Mutating a nanobody against the conjugal transfer protein TraD

An arginine sat on a loop of the target, the conjugal transfer protein TraD from Pseudomonadota, beside helices that mixed leucines with charged side chains. This was the site addressed by a 116-residue nanobody. All structures and binding effects here were computed, and none were measured.

Target sequence: MTNENEKAKDAPKTLEQWLRDRVAHIKGLKAPSEQQQMLVILAEKPVRDEMDERKLTTIIRAEKATDRAAKARQAATKMIRAEHRAAQEAKKKARDHEMFEAAGLMSMAGLLDKVTGKPLLDRAELLGALMGLAAVPADHPKRNEWKQAGAEKLAKEAKPK

Starting nanobody: EVQLVESGGGLVQAGGSLRLFCAASGFTVSGLNMAWLRQAPGKRREWVALILSDDLTDYADSVKDRFTISRDNAKNTVSLQMNSLKPEDTAIYFCARYRFFELLLWGQGTQVTVSS

Predicted complex (target, then binder):
């Protein structure tokens, strides 16, 4: 060994530094592949002849390809998960907004306490009344009367200052 | 007599180019890992370029895209083309027979001086 410190300490990231980092990474794996096991065996062999060096060179190329593929898959998975989460949050926000607007209609109709937001009726009575409303056919003449009365109230509440 | 002899060094202005040569005697460079290293005055020797037995190459980040290592099996030489030279490239350049984590043999070196 002519000079054990000659190369690595100040060099930019190089093939040797990658190899050191990769060996450390593989040693932390619970189930390294046969390729990864061979890389560690060859890299840590105390005395390598030229045949061992050619084998190590070949395995390094294979493992660099494996590393690149895994990193690319991880990046793609992270991006896909973030997009899916954003879409789900947008759907939840939209649904919550619609439910809030519906509660606002009950408040405008005088069914909720304006300070606490609680029903002014017994909850079973309020539910029963709403079930009755839902049972009225869409073509019932009363539906037109309700629609007009509601439209008038909505217009008053929407007027700007 | 197994040896490596570097040549092609000299004085060059910043932005210029030089080509270094490494001649092997007593063995063939074909199928071997070979490297170039450099050492500036008062600094540690640093790795510059590598050519593997299958001709894959690698470079230190400081020289990437400016330097090119190549092998000529017919002449039994390894060369280093250095373009866009900077004063920071001033060093003695060594050619080496390389194994991972080990140098087996290196030459006396050739001086490269880049003036501003």
């Amino acid at each position: 060994m002519t000079n054990e410190n000659e190369k690595a300490k100040d060099a930019p990231k190089t093939l040797e530094q990658w190899l050191r980092d990769r060996v450390a990474h593989i040693k932390g794996l619970k189930a390294p592949s046969e390729q990864q096991q061979m890389l560690v065996i060859l890299a840590e062999k105390p005395v390598r002849d030229e045949m061992d060096e050619r084998k190590l060179t070949t395995i390094i190329r294979a493992e660099k390809a494996t590393d690149r593929a895994a990193k690319a898959r991880q990046a793609a998975t992270k991006m896909i998960r973030a997009e899916h989460r954003a879409a789900q949050e947008a759907k939840k926000k939209a649904r919550d907004h619609e439910m809030f607007e519906a509660a606002g209609l009950m408040s405008m109709a005088g069914l909720l306490d304006k300070v606490t937001g609680k029903p002014l009726l017994d909850r079973a009575e309020l539910l029963g009344a709403l079930m009755g409303l839902a049972a009225v056919p869409a073509d019932h003449p009363k539906r037109n009367e309700w629609k007009q009365a509601g439209a008038e109230k909505l217009a008053k509440e929407a007027k700007p200052k | 007599e197994v040896q490596l002899v570097e040549s092609g060094g000299g004085l060059v202005q910043a932005g210029g180019s030089l080509r270094l040569f490494c001649a092997a005697s007593g063995f063939t460079v074909s199928g071997l890992n070979m490297a170039w290293l450099r050492q500036a005055p008062g600094k540690r020797r640093e790795w510059v370029a590598l050519i593997l037995s299958d001709d894959l190459t690698d470079y230190a980040d400081s020289v990437k895209d400016r330097f090119t290592i190549s092998r000529d099996n017919a002449k039994n030489t390894v060369s280093l083309q250095m373009n866009s030279l900077k004063p920071e490239d001033t060093a003695i350049y060594f050619c080496a027979r390389y194994r991972f984590f080990e140098l087996l043999l290196w030459g006396q070196g050739t001086q490269v001086t880049v003036s501003s």

Numbering runs sequentially along each chain, without an antibody scheme. Every mutation was in the nanobody, and each mutant was built on and compared with the incumbent, the best design up to that point.

1. N33H+S53N+R99S+E102R changed all three CDRs. Asn33 had hydrogen-bonded to target Glu53, while Ser53 grazed target Arg54 and Thr57. In CDR3, Arg99 had bonded to the target's Arg48 backbone and paired with its Glu50, and Glu102 had brushed its Glu16. The mutant ranked better and became the incumbent. In a shifted pose, His33 kept the Glu53 bond, Asn53 bonded to Thr57, Ser99 to Arg48 and Glu53, and Arg102 to the backbone of target Pro46. These bonds may have outweighed the lost salt bridges to Glu50, though no single mutation could be credited.

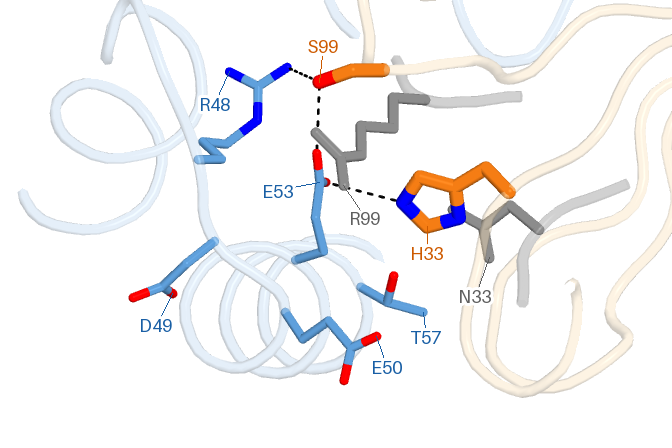
R99S and N33H near target Arg48, Glu50 and Glu53, with old side chains gray, new ones orange and target residues blue. In every panel, a dashed line is a polar contact in that particular model; some don't hold up in repeat predictions, and the text doesn't count them.

2. D55G+F101L came next. Asp55 in CDR2 had no lasting target contact, whereas Phe101 in CDR3 lay against target Glu16, Leu19, Arg20 and Ala43. The pair was predicted to strengthen binding and was carried forward. Leu101 kept a backbone bond to Glu16 and contact with Leu19 and Arg20, Gly55 stayed clear of the target, and nanobody Leu50 gained contact with target Leu15. A better leucine fit or a more flexible CDR2 could each have contributed.

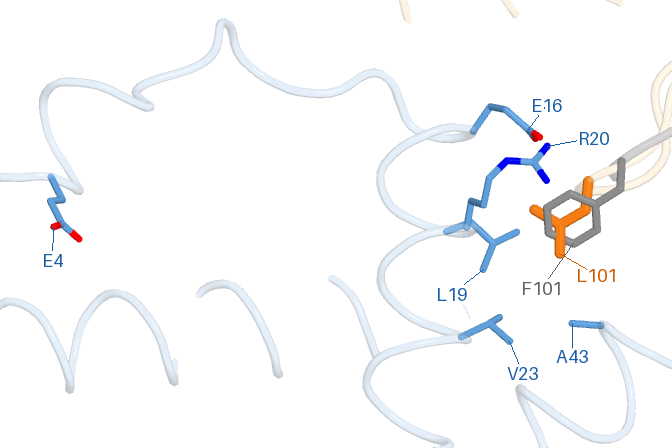
F101L with target Glu16, Leu19, Arg20 and Ala43.

3. D58M+Y98Q replaced Asp58 in CDR2, which had bonded to the backbone of target Leu15, and Tyr98 in CDR3, which had rested on and bonded to target Glu16. It ranked far worse, with no reliable binding mode. Methionine could not stand in for a carboxylate and glutamine lacked the ring, so either loss may have mattered.

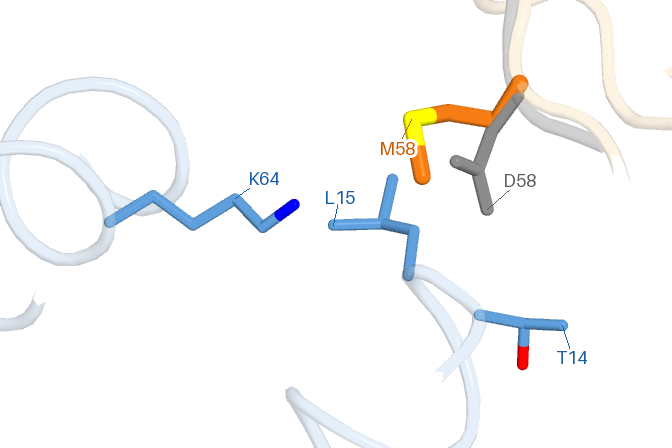
D58M overlaid on the incumbent's pose, by target Thr14, Leu15 and Lys64.

4. S99T+L101W enlarged two CDR3 residues. Ser99 had bonded to target Arg48 and Glu53, and Leu101 had covered target Leu19 and Arg20. Predicted binding weakened sharply, and the complex could not be modelled with confidence. Threonine retained a hydroxyl, so crowding by its methyl group or by the tryptophan was a plausible cause.

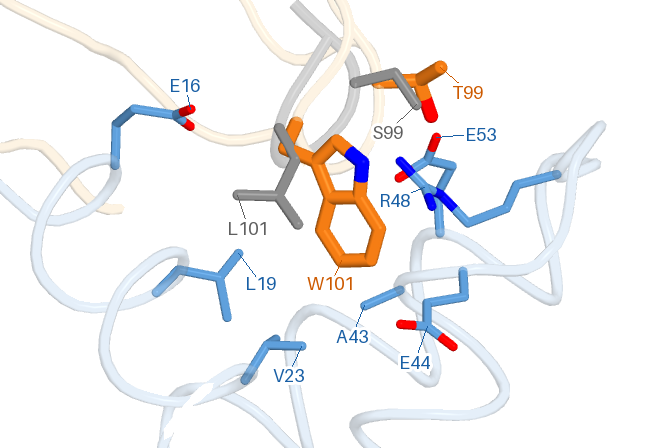
L101W and S99T overlaid on the incumbent's pose, near target Leu19, Arg48 and Glu53.

5. L56G removed a CDR2 side chain that had leaned on target Arg61. This mutant ranked better and took over as incumbent. Gly56 only skimmed Arg61, so the contacts did not explain the gain. Glycine may have eased the turn that presented nanobody Asp54 to that arginine.

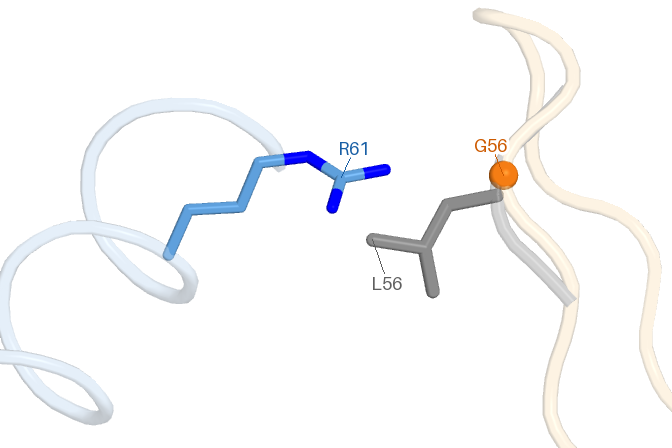
L56G beside target Arg61.

6. H33L+L101R altered His33 in CDR1, a hydrogen-bond partner of target Glu53, and Leu101, which had sat on target Leu19 and Arg20. The combination was predicted to be strongly deleterious and gave no dependable pose. Leucine could not bond to Glu53, and arginine would have brought positive charge toward Arg20; either might have been responsible.

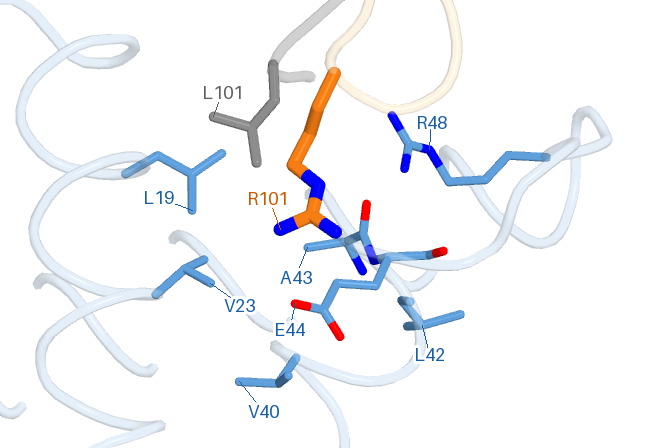
L101R overlaid on the incumbent's pose, among target Leu19, Val23, Ala43 and Arg48.

7. D54Y+Y98W+L101Y+R102N touched both ends of the site. Asp54 had formed a salt bridge with target Arg61, Tyr98 had engaged target Glu16, and Leu101 target Leu19 and Arg20. Arg102 had bonded to the target backbone at Ala43, Lys45 and Pro46. The mutant ranked far below the incumbent, without a credible placement. Lost charges and added aromatic bulk were both suspects.

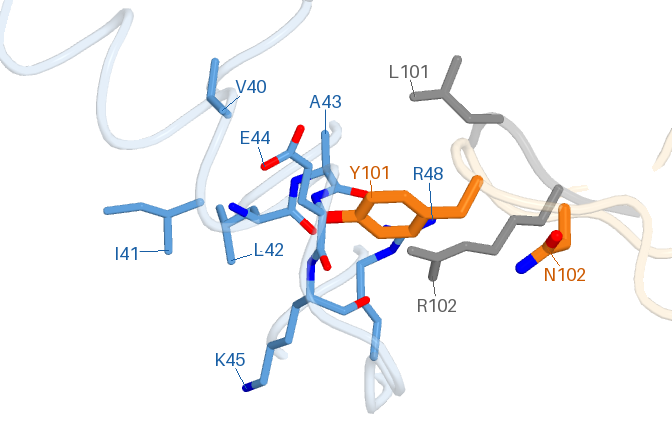
L101Y and R102N overlaid on the incumbent's pose, near target Ala43, Glu44, Lys45 and Arg48.

8. S99A took just the hydroxyl from Ser99, the partner of target Arg48 and Glu53. Binding was predicted to be much weaker, and no trustworthy complex emerged. Since alanine added no bulk, the missing side-chain hydrogen bonds were the likely reason.

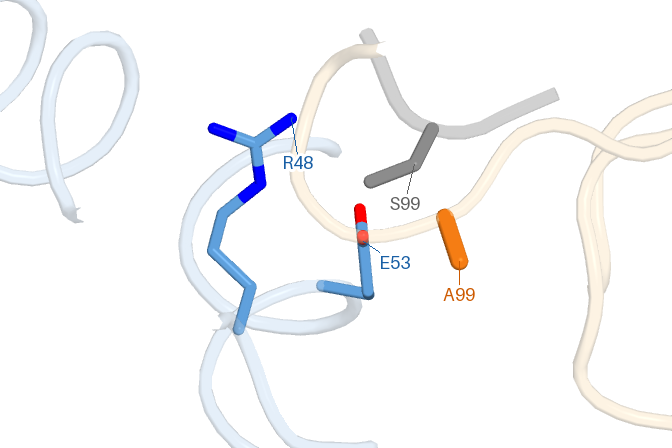
S99A overlaid on the incumbent's pose, with target Arg48 and Glu53.

9. L101G stripped away the side chain that had met target Leu19 and Arg20. It ranked far worse. Gly101 kept the backbone bond to target Glu16, but the nanobody moved, and its Leu52 and Asp58 stopped resting on target Leu15. The backbone bond was apparently insufficient without a side chain against the helix.

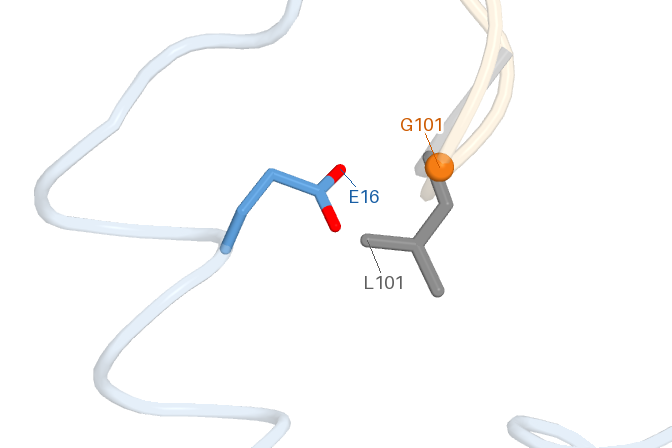
L101G by target Glu16, with the old nanobody overlaid on the new pose.

10. S99V put a branched hydrocarbon where serine had bonded to target Arg48 and Glu53. The change was predicted to be highly deleterious, leaving the binding mode unresolved. As with alanine, the likely problem was a nonpolar group between charged partners.

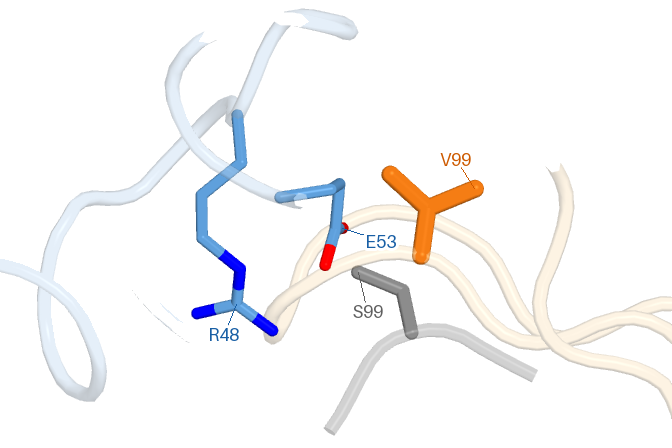
S99V overlaid on the incumbent's pose, with target Arg48 and Glu53.

11. D58N+Y98P changed Asp58, which had contacted target Thr14 and Leu15, and Tyr98, the partner of target Glu16. This pair ranked far worse and could not be placed reliably. Proline removed the aromatic ring and may have distorted CDR3, so the milder asparagine substitution could not be judged separately.

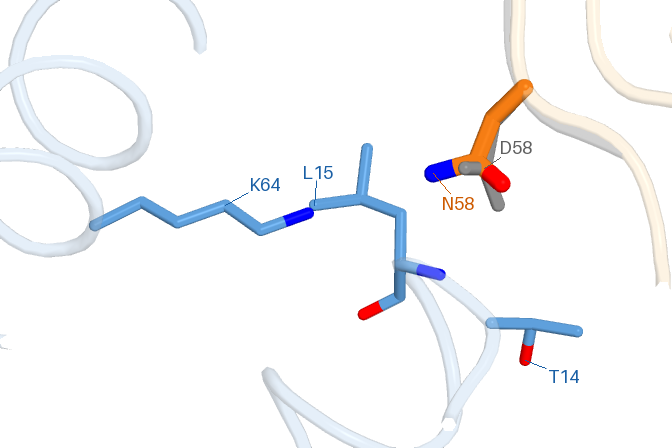
D58N overlaid on the incumbent's pose, by target Thr14, Leu15 and Lys64.

12. G56N+Y59R+Y98R+L101A combined two peripheral CDR2 positions with two in CDR3. Gly56 and Tyr59 had only grazed target Arg61 and Thr14, respectively, while Tyr98 had held target Glu16 and Leu101 had covered target Leu19 and Arg20. Predicted binding fell steeply, with no convincing pose. Shrinking Leu101 echoed the glycine mutant, but the other mutations could also have contributed.

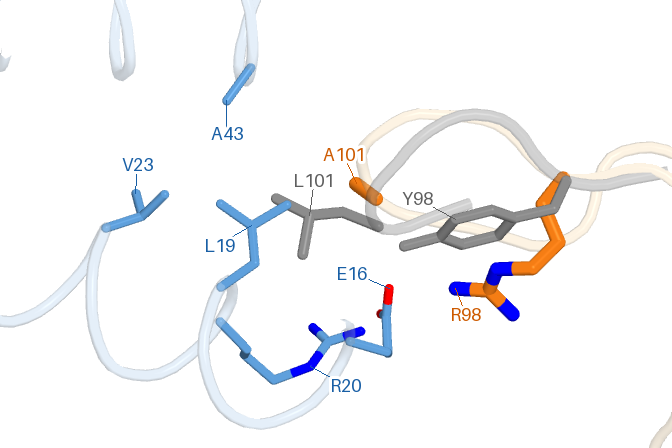
Y98R and L101A overlaid on the incumbent's pose, near target Glu16, Leu19 and Arg20.

13. D54A removed the CDR2 carboxylate that had paired with target Arg61. On its own, it ranked far worse, and the nanobody's position became uncertain. That suggested the salt bridge anchored this end of the interface.

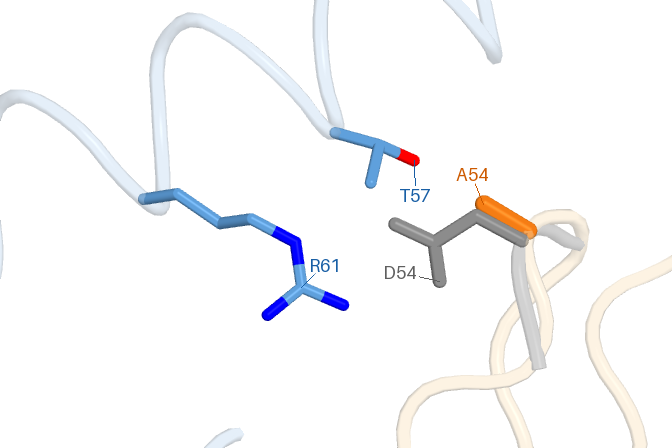
D54A overlaid on the incumbent's pose, with target Thr57 and Arg61.

14. H33N+T57K+L101F+R102E restored three starting residues and changed CDR2 Thr57, which had no persistent target contact. His33 had bonded to target Glu53, Leu101 had met target Leu19 and Arg20, and Arg102 had gripped the target backbone at Ala43, Lys45 and Pro46. The mutant was predicted to weaken binding greatly. The pose changed, yet Asn33 and Phe101 kept their predecessors' partners, and Lys57 found none. Glu102 merely brushed target Glu16. A carboxylate could not donate hydrogen bonds to backbone carbonyls, making R102E a reasonable but unproven culprit.

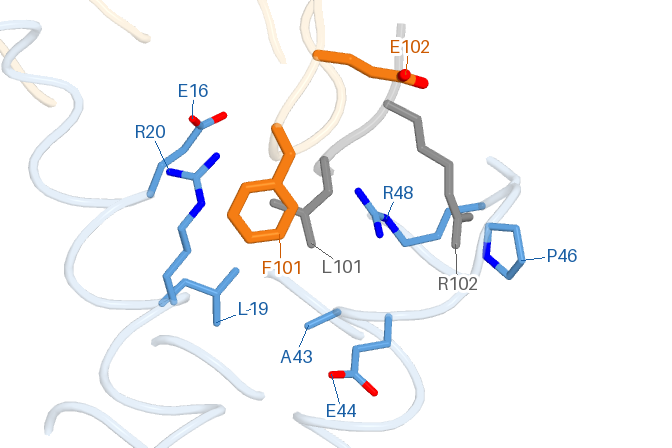
L101F and R102E with target Glu16, Leu19, Arg20, Pro46 and Arg48.

15. L52Q+R102Y exchanged Leu52 in CDR2, which had lain against target Leu15, and Arg102, which had bonded to the target backbone around Lys45. It ranked much worse, yielding no reliable complex. A polar amide probably suited Leu15 poorly, and tyrosine lacked arginine's array of donors.

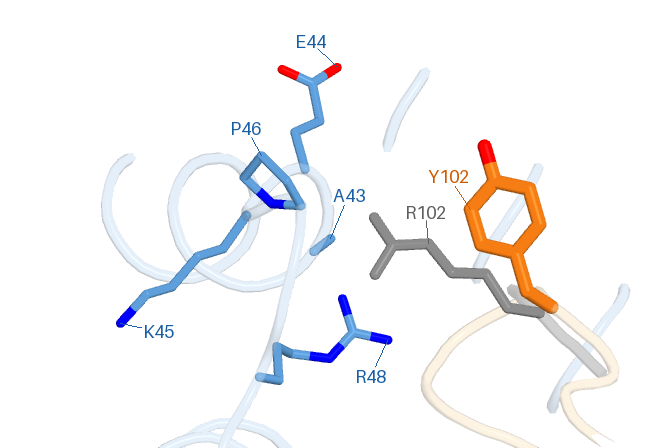
R102Y overlaid on the incumbent's pose, beside target Ala43, Lys45, Pro46 and Arg48.

16. L52F+N53F put aromatic rings in CDR2, where Leu52 had touched target Leu15 and Asn53 had bonded to target Thr57. The result ranked worse, though less severely than the preceding mutant. Phe52 still met Leu15, and Phe53 lay against target Arg54 and Thr57. The nanobody shifted and its Asp58 lost hold of Leu15, perhaps displaced by the extra bulk.

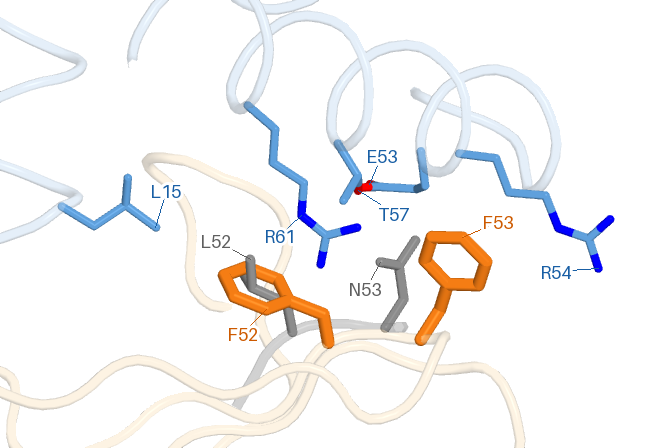
N53F and L52F with target Leu15, Arg54 and Thr57.

17. L52A+N53A+D54L+L101F replaced consecutive CDR2 residues that had engaged target Leu15, Thr57 and Arg61, respectively, plus the leucine on target Leu19 and Arg20. The set was predicted to be strongly deleterious, and no pose was dependable. Given D54A, losing the salt bridge may have sufficed; phenylalanine at 101 had been accommodated in earlier incumbents.

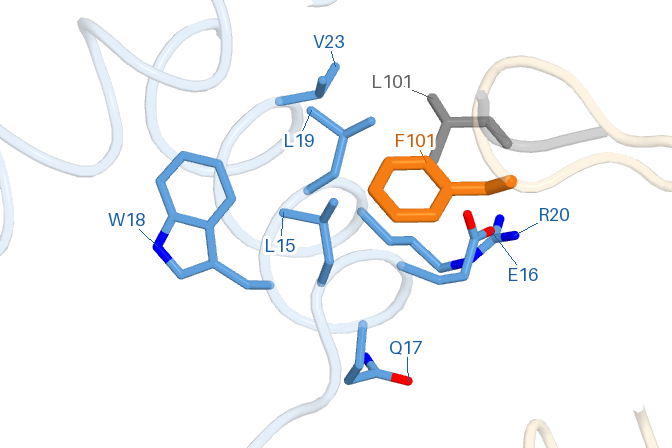
L101F overlaid on the incumbent's pose, near target Glu16, Leu19 and Arg20.

18. L101M offered an unbranched side chain where leucine had contacted target Leu19 and Arg20. It was predicted to be neutral, and the incumbent stayed. Met101 preserved those contacts and the backbone bond to target Glu16, added one to Arg20, and reached target Ala43. The extras brought no evident gain, suggesting leucine already filled the space adequately.

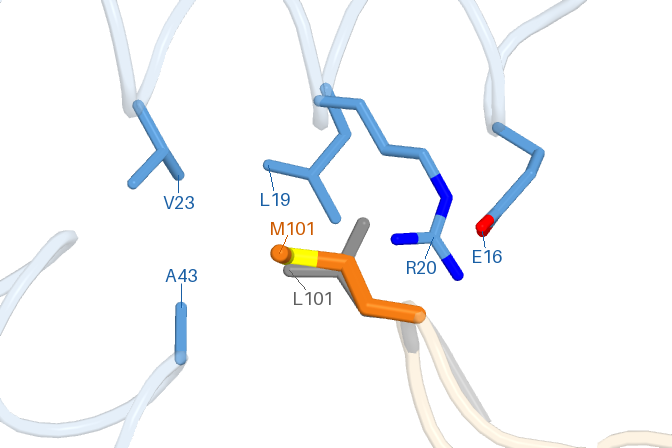
L101M with target Glu16, Leu19, Arg20 and Ala43.

The best design was mutant 5, carrying N33H+S53N+D55G+L56G+R99S+F101L+E102R. It ranked far better than the start, and its predicted interface was moderately confident.

Final nanobody: EVQLVESGGGLVQAGGSLRLFCAASGFTVSGLHMAWLRQAPGKRREWVALILNDGGTDYADSVKDRFTISRDNAKNTVSLQMNSLKPEDTAIYFCARYSFLRLLLWGQGTQVTVSS

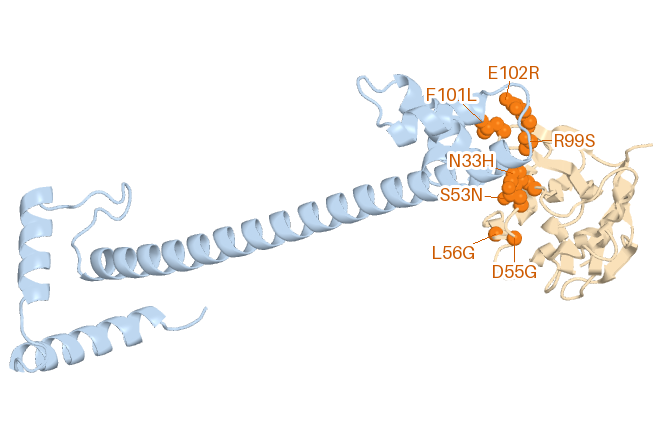
The final complex, with the target pale blue, the nanobody pale orange and side chains that differ from the start as orange spheres.

The predictions most clearly favored three nanobody features: an aspartate at 54 facing target Arg61, a serine at 99 bonding to target Arg48 and Glu53, and a medium hydrophobic side chain, leucine or methionine, at 101 over target Leu19 and Arg20. Glycine was preferred to leucine at 56. Nanobody Phe100 lay against target Leu19, Leu56, Thr57 and Ile60 but was never mutated.

Support for the remaining positions came only from combined mutations. These favored keeping nanobody His33 and Asn53 as polar partners for target Glu53 and Thr57, Leu52 and Asp58 at target Leu15, Tyr98 at target Glu16, and Arg102 on the target backbone around Lys45, despite the like charge of nearby Arg48. The predictions argued against removing the charge at 54, placing nonpolar residues at 99 or emptying position 101, and more tentatively against aromatic bulk at 52 and 53 together.